# Substitutions in a minibinder against 5-formyltetrahydrofolate cyclo-ligase

The target is 5-formyltetrahydrofolate cyclo-ligase from Micrococcaceae, an enzyme of folate metabolism. Its site combines an arginine-rich helix, neighbouring strands and a largely nonpolar loop.

Target sequence: MSPNDPTPQDQPTAEYSASLTGHRGSTPQETLAWRKQDTRTLWRARRRELGEAERTAQSEAITRHVLEWYLPRARHRRAAVVMSYGTEPQTGPLREALHGAGIEVLVPITEPERQLSWTAWHPGVELARSAVAPIDEPVGERLGVETMATVDLVLVPAQVVDLLGIRMGQGGGYYDRFLAGVRRLREAGDGGPVTVASVFRHELMTRGYLPAGEFDEPVDGAVTADGLTWFGDGVDPLAARA

Starting minibinder, 67 residues: MSRQYKGKKVSIQELIDLIDVFLNYLQQLIEDYDFAKEKKDKEKYLEEFEDLMEWFIEEFKDFIKRL

A model of the two together, with the target as the first chain:
Amino acid sequence: MSPNDPTPQDQPTAEYSASLTGHRGSTPQETLAWRKQDTRTLWRARRRELGEAERTAQSEAITRHVLEWYLPRARHRRAAVVMSYGTEPQTGPLREALHGAGIEVLVPITEPERQLSWTAWHPGVELARSAVAPIDEPVGERLGVETMATVDLVLVPAQVVDLLGIRMGQGGGYYDRFLAGVRRLREAGDGGPVTVASVFRHELMTRGYLPAGEFDEPVDGAVTADGLTWFGDGVDPLAARA
Amino acid sequence: MSRQYKGKKVSIQELIDLIDVFLNYLQQLIEDYDFAKEKKDKEKYLEEFEDLMEWFIEEFKDFIKRL
Repeated sequence: MSPNDPTPQDQPTAEYSASLTGHRGSTPQETLAWRKQDTRTLWRARRRELGEAERTAQSEAITRHVLEWYLPRARHRRAAVVMSYGTEPQTGPLREALHGAGIEVLVPITEPERQLSWTAWHPGVELARSAVAPIDEPVGERLGVETMATVDLVLVPAQVVDLLGIRMGQGGGYYDRFLAGVRRLREAGDGGPVTVASVFRHELMTRGYLPAGEFDEPVDGAVTADGLTWFGDGVDPLAARA
Repeated sequence: MSRQYKGKKVSIQELIDLIDVFLNYLQQLIEDYDFAKEKKDKEKYLEEFEDLMEWFIEEFKDFIKRL
């Protein structure tokens, strides 16, 4: 499917989701949060229905698309990649391939107050249980958002992303806070990575599909099994290299 | 994990965040458990539920000790 071709007729709207749950009449902020939660539940169910074989096949395609696009364009030779879990598009093969190609791979660490730090990843890195979330994370030096000034690419998780670059995550706000930091780096002229959401092919939605608040930071593009899509003016942010 | 230098030693927001994280993971585990059809898969999610509860209890105890 073309990255810009929305899934047919079965894209529920935020108003549809809120209507199904019956949560209305609250403040606008409460209504928006409730609609986002309903949408998360719907899309998690759709992801389960794909099945493991299909999720794996699409994850392999995503890995190929990222490598084919990024490796010829690497500048700093550093990439930040989420560590996938559950039914998410799998990132293990991508991390392995980037490392094998000599790219420094950074992965996120959960921090208090819904913040992220980043640490170097390599095959066999020691893991420890986070005090902030019930997940295992690499042990290592924790790097702040300022490190993103010298990172080429950050691959972020999303349950769904629309053509305005609005993502829906799992509701913790970690990546929206992180992406706001990346925006500040760019605005200050300090560099910063290209931001890409990784989703399955049917999770790239039409413009304005997702409800968005002040704290919903858009990404530059998305990658699916069908390839990369760049939002905004549609121009590949790394293509400006000579 | 360490307390913010410029923040409170222990904050109410820290407790709210811990509970929110727990509830989010709990919701996802319940959904996974309900979806699973095979006994082996259901047993895996029950083990993950126990791990989630142990994690939450330990972090909550740590929060209480720091009050």

The binder's first helix runs from target R114 to target R44 and R48, while its second lies against the target loop spanning S130 to I135. All structures and effects on binding described here are computed estimates, and none has been measured. Each candidate is compared with its parent, the best design up to that point. Residues belong to the binder unless marked as the target's.

## 1. D17T and E31D

Both substitutions lie in helix 1, where D17 forms a salt bridge with target R114 and E31 pairs with target R44 and R48. With D17T and E31D in this binder, predicted binding goes down sharply, and the parent is kept.

The candidate cannot be placed reliably on the target. Threonine removes a negative charge, while aspartate keeps one but shortens its reach, so either could weaken the pairing with the arginines.

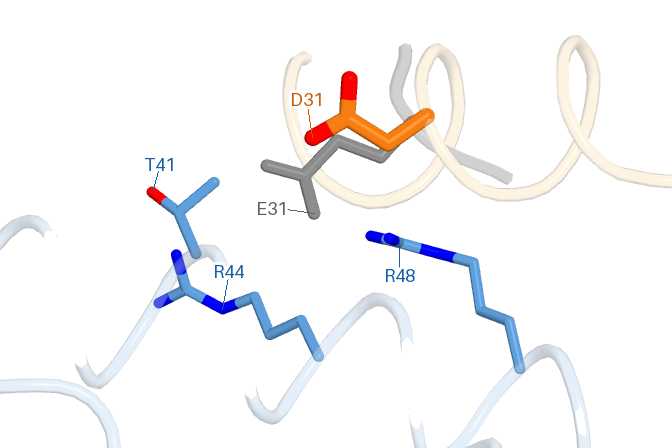
E31D beside target T41, R44 and R48, with the old side chain in gray, the new one in orange and target residues in blue. Dashes in these pictures mark polar contacts in a single prediction; some don't hold up in repeat predictions, and the text doesn't count them.

## 2. Y25F and E38S

Y25 in helix 1 rests against target Y85, P134 and I135, whereas the loop residue E38 has no lasting contact. If Y25F and E38S are introduced, binding is expected to stay about the same. Neither is carried forward.

F25 touches the same residues as tyrosine, and S38 remains free of the target. The ring probably does the packing at position 25, with little help from the hydroxyl.

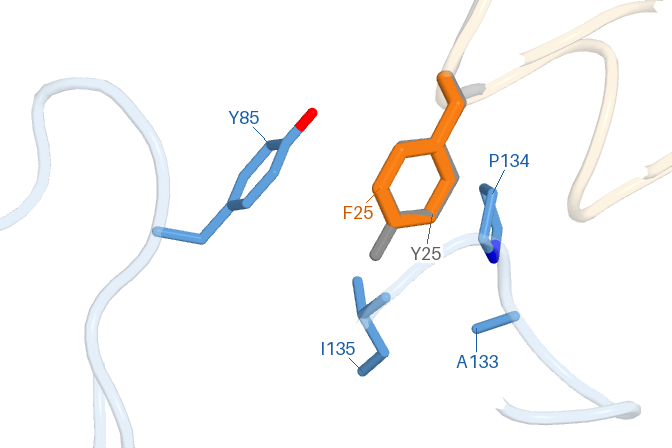
Y25F among target Y85, A133, P134 and I135.

## 3. Y25R and D34K

Y25R replaces the ring lying on target Y85, P134 and I135, and D34K reverses the charge of a helix 1 residue with no steady partner. The computed outcome is strongly negative for binding, so the parent stands.

No dependable bound structure emerges. A flexible, charged arginine plausibly suits this nonpolar patch poorly, and both substitutions make the binder more positive near an arginine-rich surface.

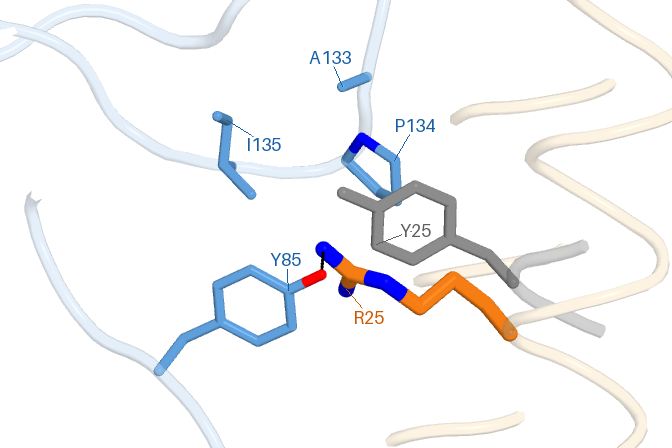
Y25R with target Y85, A133, P134 and I135.

## 4. M1L and V21L

M1, at the start of the chain, makes no stable contact, while V21 in helix 1 sits against target A133. M1L and V21L are predicted to render the binder much less potent at binding the target, and both are dropped.

The binding position becomes uncertain. Leucine may be too long for the space beside target A133, although a contribution from M1L cannot be excluded.

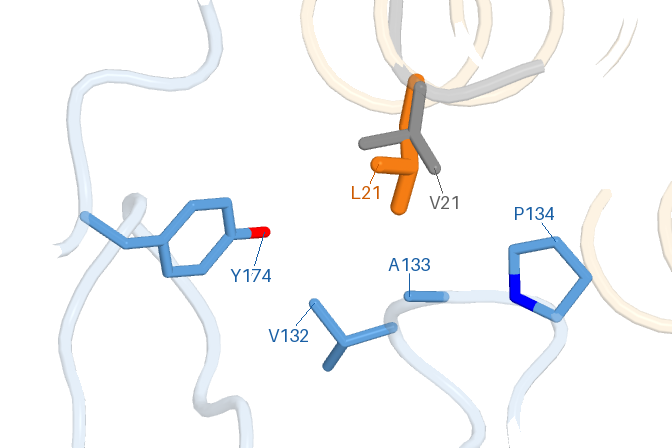
V21L, laid onto the parent's pose, near target V132, A133, P134 and Y174.

## 5. Q4R and Y25F

Q4 in the N-terminal loop has no steady partner in this parent, and Y25 contacts target Y85, P134 and I135. With Q4R and Y25F in place, modelled binding holds roughly level, and the parent is retained.

R4 finds no lasting contact, and F25 preserves the ring's packing. The hydroxyl again appears dispensable.

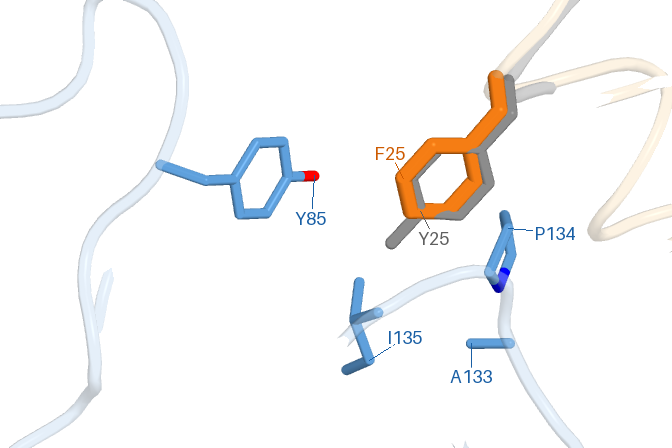
Y25F against target Y85, A133, P134 and I135.

## 6. N24D and D32M

In helix 1, N24 hydrogen-bonds to the backbone of target Q170, and D32 forms a salt bridge with target R48. If N24D and D32M are introduced, binding is predicted to weaken greatly. The candidate is set aside.

Its placement is too uncertain to assign contacts. Aspartate lacks asparagine's hydrogen-bond donor, and methionine cannot form a salt bridge, so either loss could be responsible.

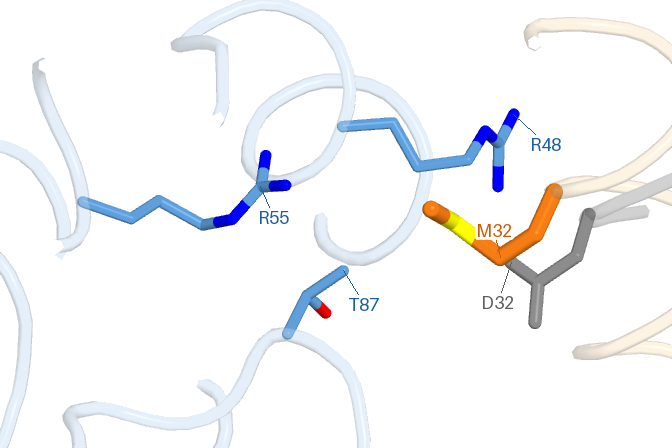
D32M near target R48, R55 and T87.

## 7. W55I and E59P

W55 in helix 2 covers target V132, A133 and P134 and hydrogen-bonds to the backbone of target S130, while E59 leans on target A131. Computed against the parent, W55I with E59P is highly unfavorable for binding and is not kept.

The prediction gives no trustworthy complex. Isoleucine has neither the broad face nor the NH donor of the indole, and proline tends to disrupt helices. Both could loosen the hold on the target loop.

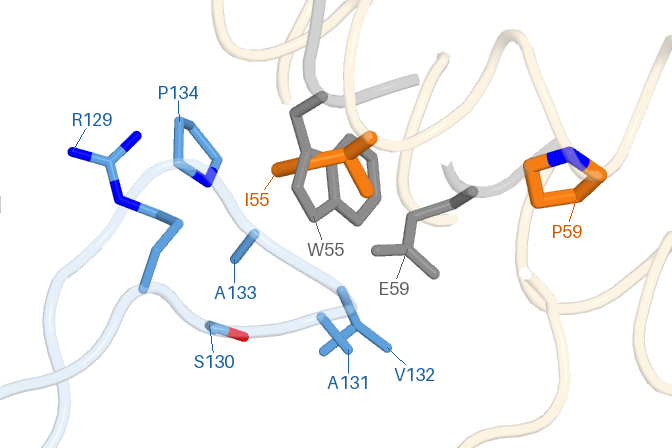
W55I and E59P along target residues R129 to P134.

## 8. V10A and E38S

V10 and E38 are loop residues without stable target contacts. V10A and E38S are predicted to render the binder more potent at binding the target, and this candidate becomes the parent.

Neither new side chain engages the target. Elsewhere, R3 gains a hydrogen bond to the backbone of target P138, and its own backbone bonds to target R142, although this brings like charges close. The smaller alanine may let the N-terminal loop settle differently. E38S gives no gain alongside Y25F in candidate 2, which hints at V10A without isolating it.

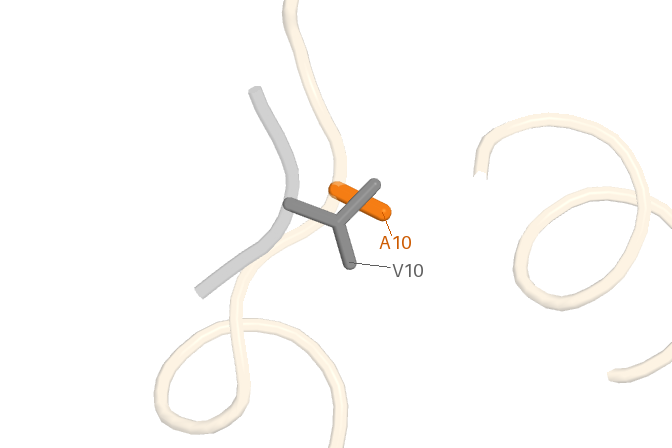
V10A, with no target residue near enough to be drawn.

## 9. R3G and E31Y

In the new parent, R3 bonds to target P138 and R142, and E31 hydrogen-bonds to target T41 while pairing with target R44 and R48. When R3G and E31Y are made, predicted binding falls steeply, leaving the parent in place.

No reliable arrangement is found. Tyrosine puts a bulky neutral ring where an acid meets the arginines, and glycine removes a side chain and may loosen the loop. Either could account for the decline.

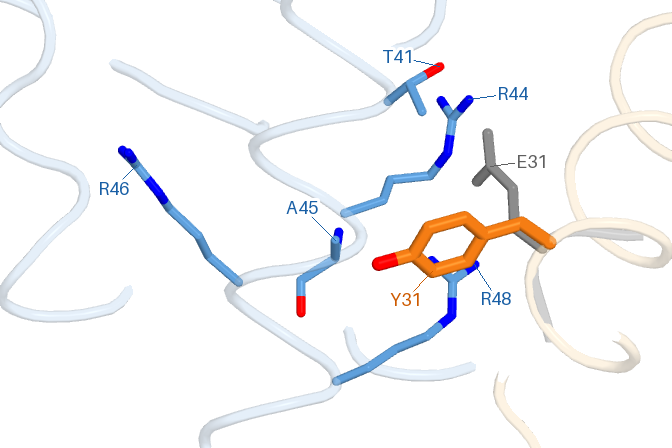
E31Y, superimposed on the parent's pose, with target T41, R44, A45, R46 and R48.

## 10. Q4A and Y25L

Q4 now hydrogen-bonds to target S130, E137 and the T110 backbone, and touches target P112 and V132. Y25 still lies on target Y85, P134 and I135. If Q4A and Y25L are introduced, binding is expected to weaken severely, and neither is adopted.

A4 retains only target P112, and L25 only target P134. R3 also loses its hydrogen bonds, and K8 leaves target P112. Alanine cannot replace the amide's bonds, and leucine apparently covers less of the patch than a flat ring, so the cost may be shared.

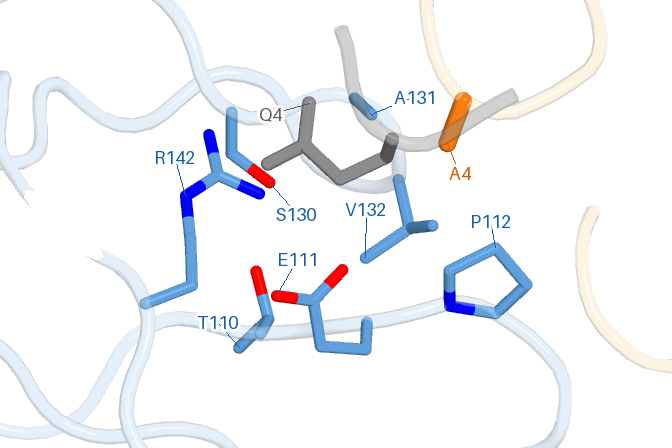
Q4A near target T110 to P112, S130 to V132, and R142.

## 11. L18H and F63K

L18 in helix 1 only grazes target A131, and F63 in helix 2 has no steady contact. The computed outcome of L18H with F63K is positive for binding. The candidate becomes the parent, retaining V10A and E38S.

H18 remains marginal, while K63 hydrogen-bonds to the backbone of target A131. Y5 gains hydrogen bonds to target E111 and R142, and E14 meets target P112. R3 loses its bonds along with its close approach to the like charge of target R142. Lysine's amine suits a backbone carbonyl, but the gain may equally reflect the rearranged N-terminal region, and neither substitution can be credited alone.

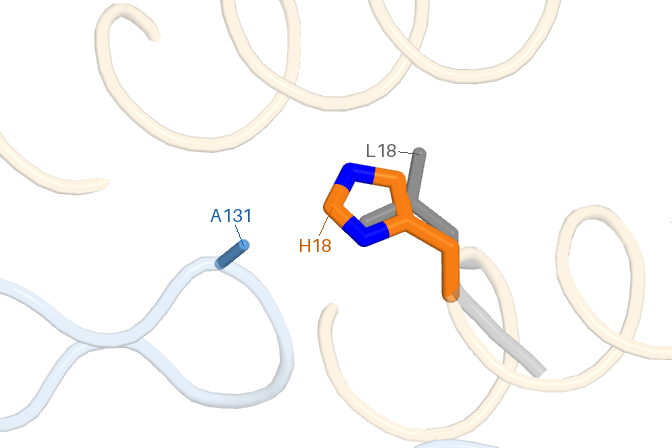
L18H next to target A131.

## 12. N24S and E31H

N24 only brushes target Q170 in this parent, while E31 engages target T41, R44 and R48. N24S and E31H are predicted to leave the binder far less potent at binding, so the parent is unchanged.

H31 rests on target R48 without the salt bridges or the bond to target T41, and S24 lightly touches target R44 and Q170. Q27 loses its hydrogen bond to target T41, while Q28 gains one to target Q170. Loss of the acid at position 31 is the likeliest cause, consistent with candidate 9.

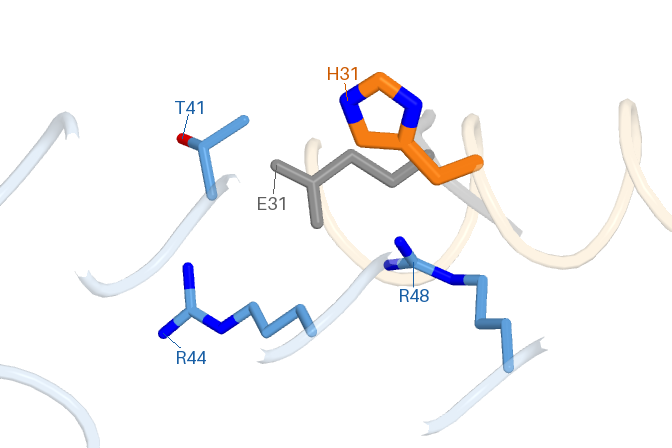
E31H facing target T41, R44 and R48.

## 13. F35W and K63G

F35 in helix 1 lies against target R48 and E49, and K63 bonds to the backbone of target A131. With F35W and K63G, predicted binding drops substantially. Both substitutions are discarded.

W35 keeps only target R48, and G63 has no stable contact. E14 leaves target P112, although W55 picks up target R129. The larger ring may fit less well, while glycine both removes the lysine's bond and may destabilize helix 2.

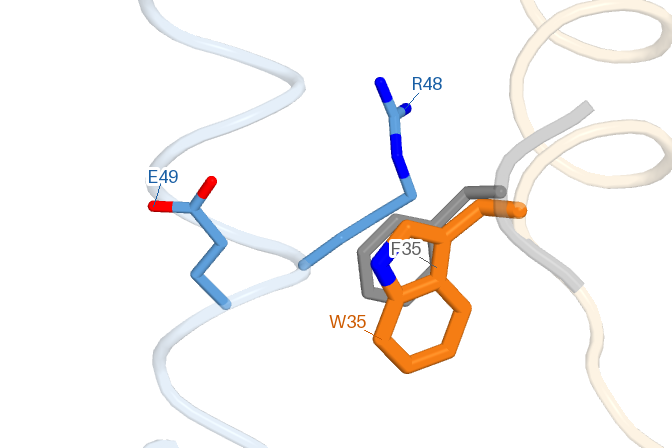
F35W beside target R48 and E49.

## 14. Q4S and Y25W

Here Q4 hydrogen-bonds to target R142, and Y25 covers target Y85, P134 and I135. If Q4S and Y25W are introduced, modelled binding stays about the same, and the parent is kept.

S4 hardly reaches target R142, while W25 keeps all of tyrosine's partners. The patch seems to accept aromatic rings of different sizes, and the Q4 bond appears nonessential in this parent.

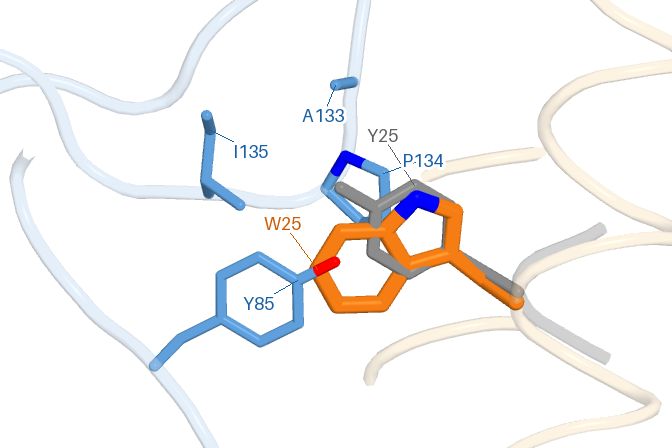
Y25W among target Y85, A133, P134 and I135.

## 15. Y25L and D32S

Y25L removes the ring from target Y85, P134 and I135, and D32S removes an acid paired with target R48. Relative to the parent, the computed outcome is strongly negative for binding, and the candidate is dropped.

L25 again reaches only target P134, and S32 makes slight contact with target R48. V21, Q27 and F35 lose target A133, T41 and E49, respectively, although Q28 gains a hydrogen bond to target Q170. These changes suggest that helix 1 sits less snugly, with either substitution a possible cause.

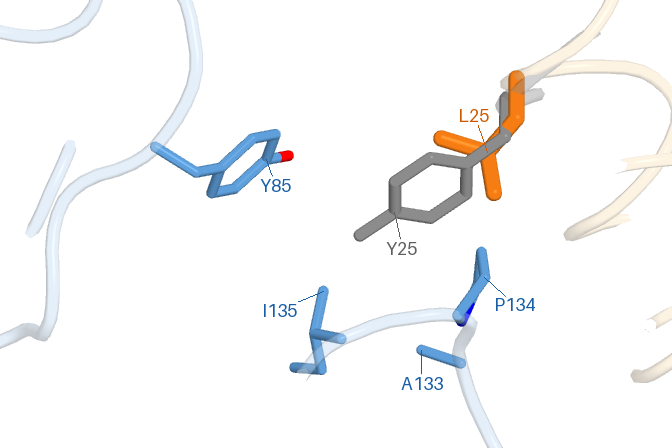
Y25L with target Y85, A133, P134 and I135.

## 16. Y25F and I57E

Y25 contacts target Y85, P134 and I135, whereas I57 in helix 2 has no lasting target partner. Y25F and I57E are predicted to leave the binder about equally potent at binding, and neither is carried forward.

F25 maintains the aromatic packing, and E57 stays off the interface, which probably explains why its new charge is tolerated.

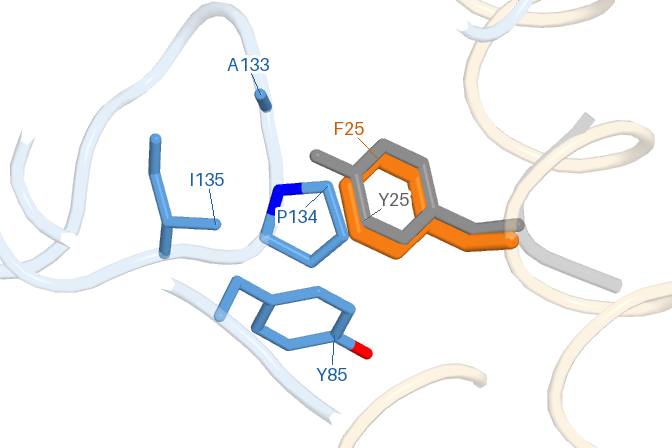
Y25F alongside target Y85, A133, P134 and I135.

## 17. D17F and N24D

D17 lies against target R114 and forms a salt bridge with it, while N24 grazes target Q170. When D17F and N24D are made, predicted binding goes down, and the parent remains.

F17 touches target R114 and Y174, D24 still just reaches target Q170, and E14 loses target P112. The new ring contact may only partly repay the lost salt bridge, though N24D, also present in candidate 6, could contribute.

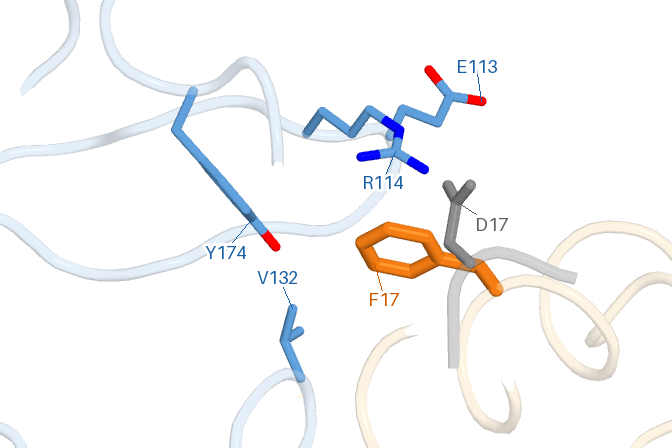
D17F near target E113, R114, V132 and Y174.

## The best design and what the target favors

Candidate 11 is the best design overall. It carries V10A, L18H, E38S and F63K, and is predicted to bind far better than the starting design, with a confidently modelled interface.

Final sequence: MSRQYKGKKASIQELIDHIDVFLNYLQQLIEDYDFAKSKKDKEKYLEEFEDLMEWFIEEFKDKIKRL

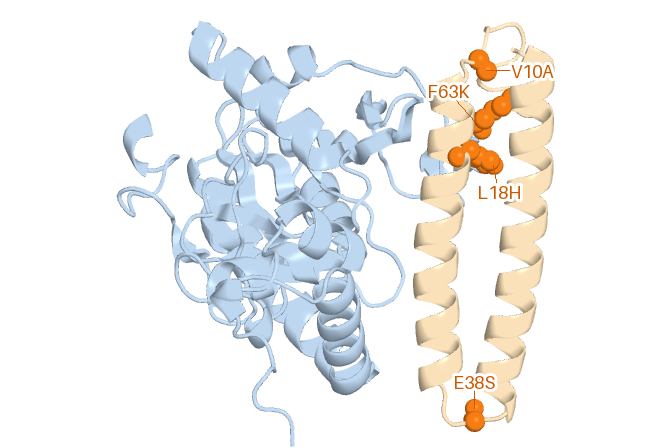
The final complex, with the target in pale blue, the binder in pale orange and side chains that differ from the start as orange spheres.

Because every candidate carries paired substitutions, preferences at single positions are inferences. The predictions favor acids along helix 1 facing the target's arginines: D17 and D20 at target R114, E31 at target R44 and R48, and D32 at target R48. Position 31 appears to need both glutamate's charge and its length.

At the nonpolar loop, they favor an aromatic ring at position 25, where tyrosine, phenylalanine and tryptophan perform alike, together with a compact V21 and the broad indole of W55. K63 adds a donor for the target backbone, and F35 covers target R48 and E49. Positions with little direct contact also merit attention, since both predicted gains come with new contacts from the N-terminal loop.

The predictions argue against removing the arginine-facing acids, placing leucine or arginine at position 25, enlarging V21 or F35, shrinking W55, or introducing proline or glycine where helix 2 meets the target.